Side-chain edits in a nanobody modelled against a cupin

A tryptophan in a helix near the end of the chain marks this site on a cupin from Kibdelosporangium aridum, a surface otherwise made mostly of loops. The binder is a nanobody. All structures and binding changes described here are computed by a model, not measured.

Target sequence: MIVVENARMAETPNAVLASLATPSLGSKDLSTWRVSMQEGAQGPVHAIDREQVWVTLAGTVEFIADGSAKLVRTGQAAILPAGEVRQVRVVDGPVEALVCMSVGGFASVPGSDARHPLPWAE

Starting nanobody: QVQLQESGGGLVQAGGSLRLSCAASGNISSSMTMGWYRQAPGKEREFVAGIRGGGTNPADSVKGRFTISRDNAKNTVYLQMNSLKPEDTAVYYCAATDLKGWEQYWGQGTQVTVSS

Numbering is sequential along each chain rather than by an antibody scheme. At the start, the binder's Trp102, in CDR3, lies against the target's Trp120, Thr12, Pro44, His46 and Ala107. Binder residues from all three CDRs meet the target loop running from Val109 to His116. Each trial modifies the best design so far, called the parent sequence.

The first trial, T33I/R52H, increases predicted affinity and becomes the parent sequence. In CDR1, Ile33 keeps threonine's contacts with the target's Val109 and Ser112 while offering a more hydrophobic surface. In CDR2, His52 gives up arginine's contact with the target's Ala114 but gains a hydrogen bond to Ser112. Either edit could be responsible.

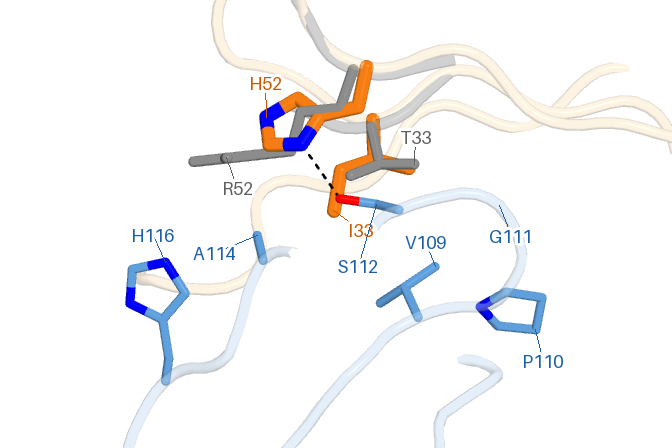
T33I/R52H beside target Val109 and Ser112, with old side chains gray, new ones orange and target residues blue. Only one of the repeated predictions is pictured each time, with dashes for its possible hydrogen bonds; the discussion ignores those that don't recur across predictions.

With I33L/N57S, predicted affinity decreases. Leu33 adds the target's Gly111 to isoleucine's contacts, and Ser57 in CDR2 hydrogen-bonds to the backbone of Gly111, which asparagine only rested against. These added contacts do not explain the decline.

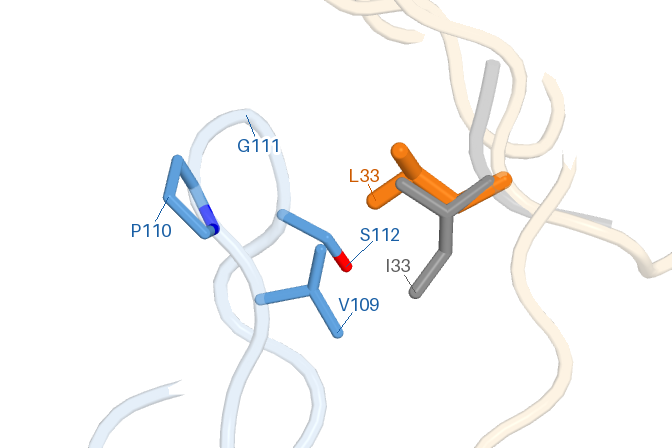
I33L beside target Val109, Gly111 and Ser112.

G50S/H52F makes the nanobody much less likely to bind, by the model, which cannot place it reliably. The binder's Gly50 only grazes the target's Gly111, and there may be little room for a side chain. Phenylalanine also cannot supply the hydrogen bond from His52 to the target's Ser112.

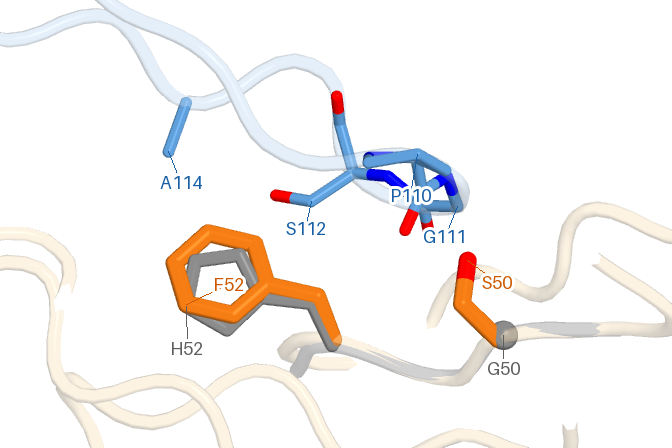
G50S/H52F laid onto the parent's pose, near target Gly111 and Ser112.

Predicted affinity increases with the CDR3 edits L99M/G101E, and both are carried forward. Leu99 touches the target's Ala107 and His116, whereas Met99 touches Val109 and His116; its flexible, unbranched chain may fit this loop better. Glu101 only brushes the target's Thr12 and Pro13, much as glycine brushed Pro13, but its contribution cannot be excluded.

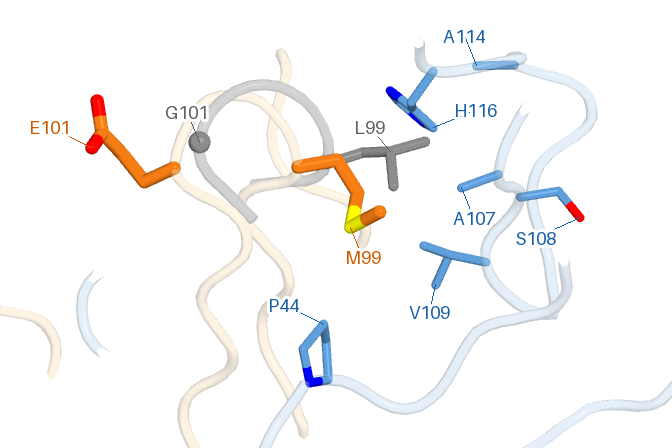
L99M/G101E with target Ala107, Val109 and His116.

I33M/H52W sharply decreases predicted affinity and leaves no dependable model of the complex. Both edits replace side chains that fit against the target's Ser112. A longer methionine and a bulky indole may crowd that loop or disrupt the hydrogen bond histidine made.

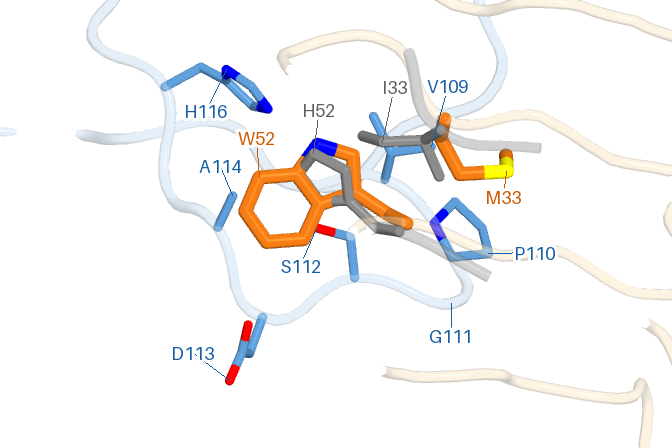
I33M/H52W beside target Val109, Ser112 and Ala114.

The model rates H52N/N57M/E103S less likely to bind. Asn52 retains the hydrogen bond to the target's Ser112 but loses the packing of the histidine ring, which suggests that the bond alone may be insufficient. Met57 and, in CDR3, Ser103 keep their predecessors' contacts with the target's Gly111 and Pro13, respectively.

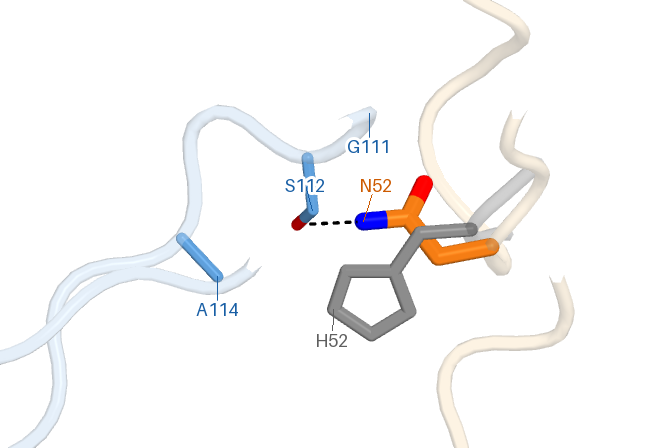
H52N near target Gly111, Ser112 and Ala114.

For I51A/N57D/M99R, predicted affinity decreases greatly, and the binding position becomes uncertain. Arg99 puts a charge where methionine lay against the target's Val109 and His116, and Asp57 may be repelled by the target's Asp113. The binder's Ile51 hardly touches the target, so shortening it might instead weaken support for CDR2.

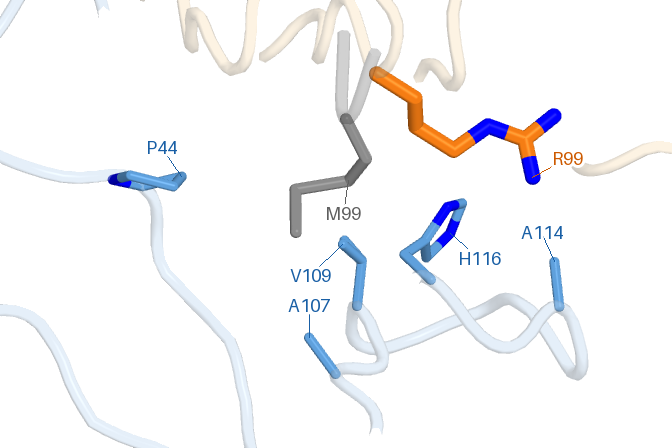
M99R laid onto the parent's pose, with target Val109 and His116.

H52E/M99L/E103T decreases predicted affinity. Glu52 hydrogen-bonds to the target's His116 as well as Ser112, Leu99 touches more of the target than methionine did, and Thr103 stays on the target's Pro13. The binder's Trp102 shifts, however, losing the target's Ala107 and Leu118 while gaining Gly43 and a backbone hydrogen bond to Asn14. The lost hydrophobic packing may outweigh these gains.

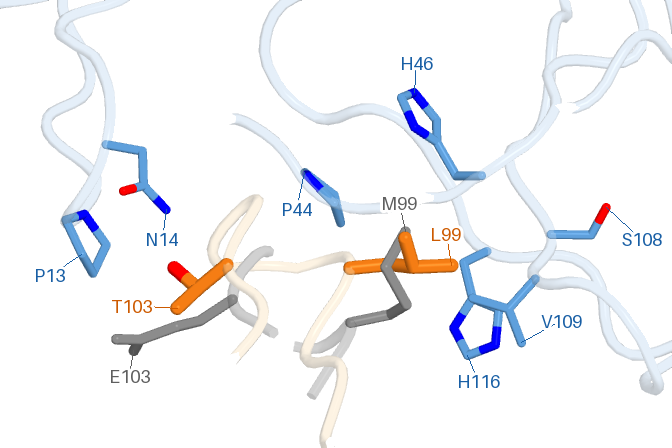
M99L/E103T with target Pro13, Pro44, Val109 and His116.

G50R/N57P is far less likely to bind, by the model, and yields no reliable pose. Both CDR2 positions lie by the target's Gly111. Arginine may be too large for the space at Gly50, and proline in place of Asn57 may distort the binder's backbone.

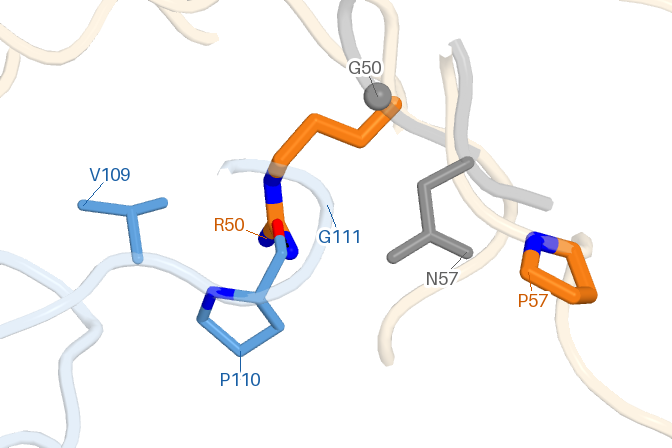
G50R/N57P beside target Val109, Pro110 and Gly111.

G55K/N57R leaves predicted affinity essentially unchanged, so the parent sequence stands. Gly55 in CDR2 has no lasting target contact, but Lys55 forms a salt bridge with the target's Asp113. Arg57 does likewise while still touching Gly111. The cost of taking these charges out of water may offset their attraction.

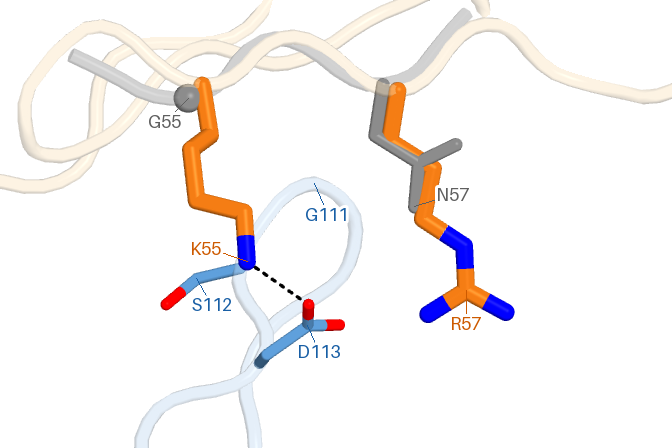
G55K/N57R with target Gly111, Ser112 and Asp113.

S29N/N57R makes no appreciable difference to predicted affinity. Position 29 in CDR1 makes no steady contact with either side chain, and Arg57 again pairs with the target's Asp113. That salt bridge appears to bring little by itself.

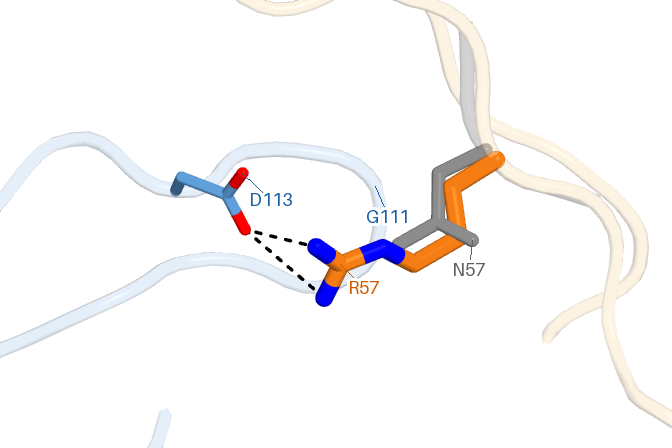
N57R with target Gly111 and Asp113.

A large decrease in predicted affinity follows I33F/W102F. The smaller ring of Phe102 still meets the target's Trp120 but no longer reaches Ala107 or Leu118, probably leaving the pocket underfilled. Phe33 extends to the target's Ala114 and His116, while the binder's His52 stops packing against Ser112, so crowding there may also contribute.

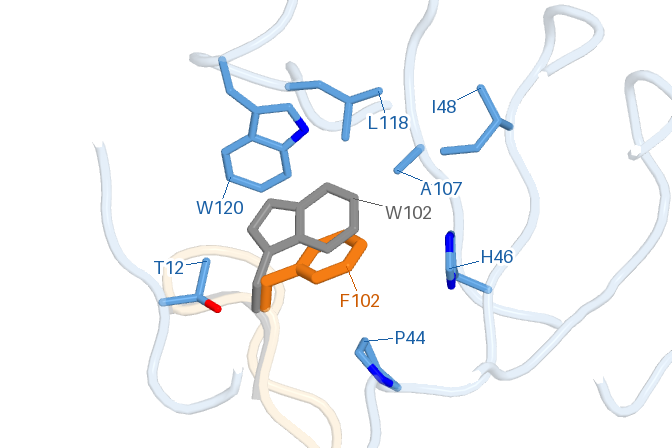
W102F among target Pro44, His46, Ala107, Leu118 and Trp120.

I33T/M99L, which restores two starting residues, is less likely to bind by the model. Thr33 keeps isoleucine's contacts and Leu99 spreads more widely than methionine. However, His52 loses its hydrogen bond to the target's Ser112, and Trp102 loses the target's Leu118. Ile33 and Met99 may therefore help to position other binder side chains.

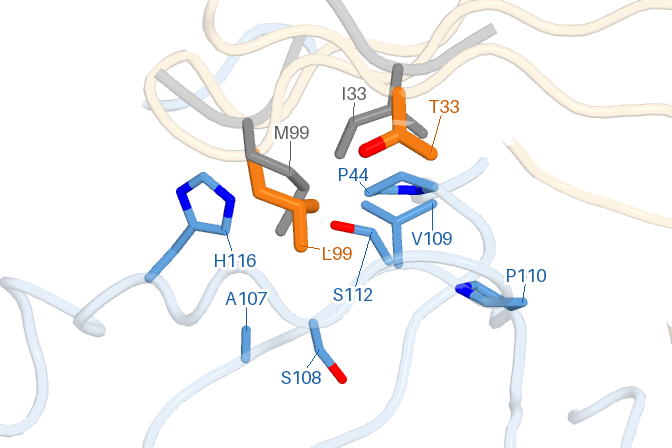
I33T/M99L with target Pro44, Val109, Ser112 and His116.

With G55K/N57K/E103V, predicted affinity increases, giving a new parent sequence. Both lysines form salt bridges with the target's Asp113, and Lys57 keeps the Gly111 contact. Val103 replaces a charged side chain with a hydrophobic one against the target's Pro13, and the binder's Trp102 gains a backbone hydrogen bond to the target's Asn14. Because G55K/N57R was neutral, the gain plausibly comes from Val103, from lysine rather than arginine at 57, or from both.

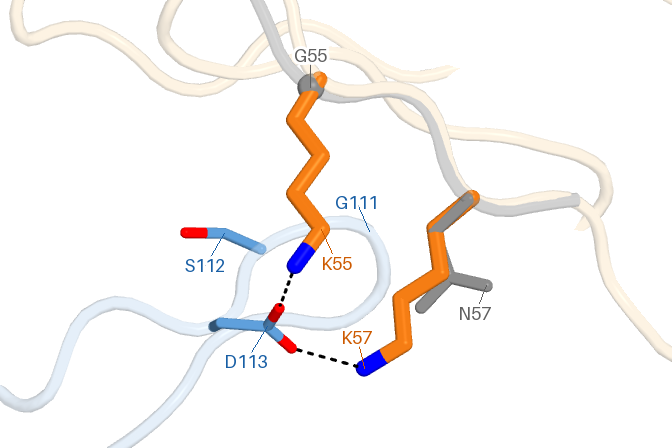
G55K/N57K with target Gly111, Ser112 and Asp113.

I33F/T97P/Q104P decreases predicted affinity steeply, and the model finds no convincing arrangement. In CDR3, Thr97 rests on the target's Val109, while Gln104 lies on Pro44 and Val45 and hydrogen-bonds to the Val45 backbone. Prolines donate no hydrogen bonds and may reshape CDR3, and Phe33 again adds bulk beside the target's Ser112.

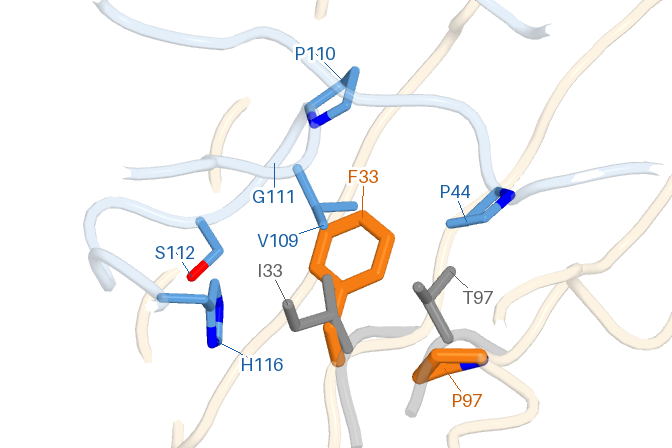
I33F/T97P laid onto the parent's pose, near target Val109 and Ser112.

By the model, E101L/V103W/Q104F is much less likely to bind. Leu101 remains peripheral, and Trp103 adds the target's Asn14 to valine's Pro13 contact. Phe104 moves toward the target's Gln42 and Gly43, keeping Pro44 but losing glutamine's packing and hydrogen bond at Val45. That loss is a plausible cause, although the edits are not tested separately.

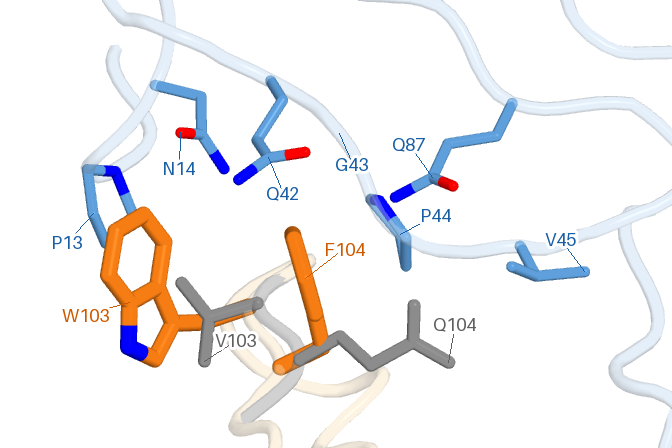
V103W/Q104F with target Pro13, Asn14, Gln42, Pro44 and Val45.

The best design overall carries T33I/R52H/G55K/N57K/L99M/G101E/E103V. Its predicted affinity is far higher than that of the starting nanobody, and its interface is modelled with confidence.

Final nanobody: QVQLQESGGGLVQAGGSLRLSCAASGNISSSMIMGWYRQAPGKEREFVAGIHGGKTKPADSVKGRFTISRDNAKNTVYLQMNSLKPEDTAVYYCAATDMKEWVQYWGQGTQVTVSS

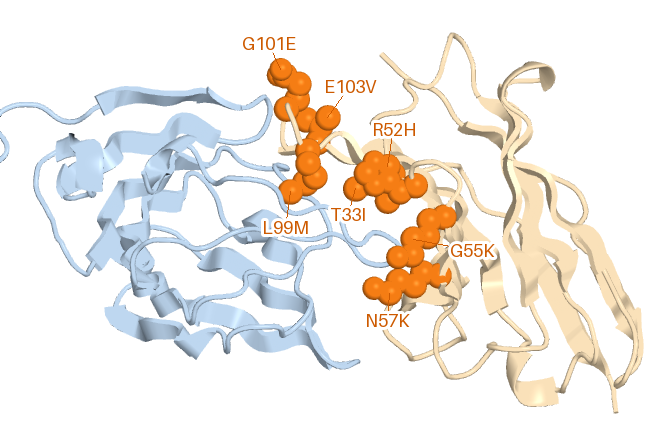
The whole final complex, with the target pale blue, the binder pale orange and side chains that differ from the start as orange spheres.

The predictions favor a binder with a large aromatic, Trp102, in the pocket formed by the target's Pro44, His46, Ala107, Leu118 and Trp120, and with Gln104 hydrogen-bonding to the target's Val45 backbone. Along the target's Val109 to His116 loop, they favor medium hydrophobic side chains, Ile33 and Met99, with His52 both packing on and bonding to Ser112. Lysines at binder positions 55 and 57 suit the target's Asp113 when accompanied by Val103 against Pro13. The unedited framework completes the interface, with Tyr37 and Trp106 on the target's Val45, Phe47 on Pro110 and Gly111, and Glu44 by Ile64, Gly67 and Ser68.

Since every trial combines edits, the cautions apply to combinations. The predictions disfavor designs that put a side chain at binder position 50, bulky aromatics at 33 or 52, arginine at 99, prolines in the contacting loops, or phenylalanine at 102 or 104. Extra contacts alone do not ensure higher predicted affinity against this target.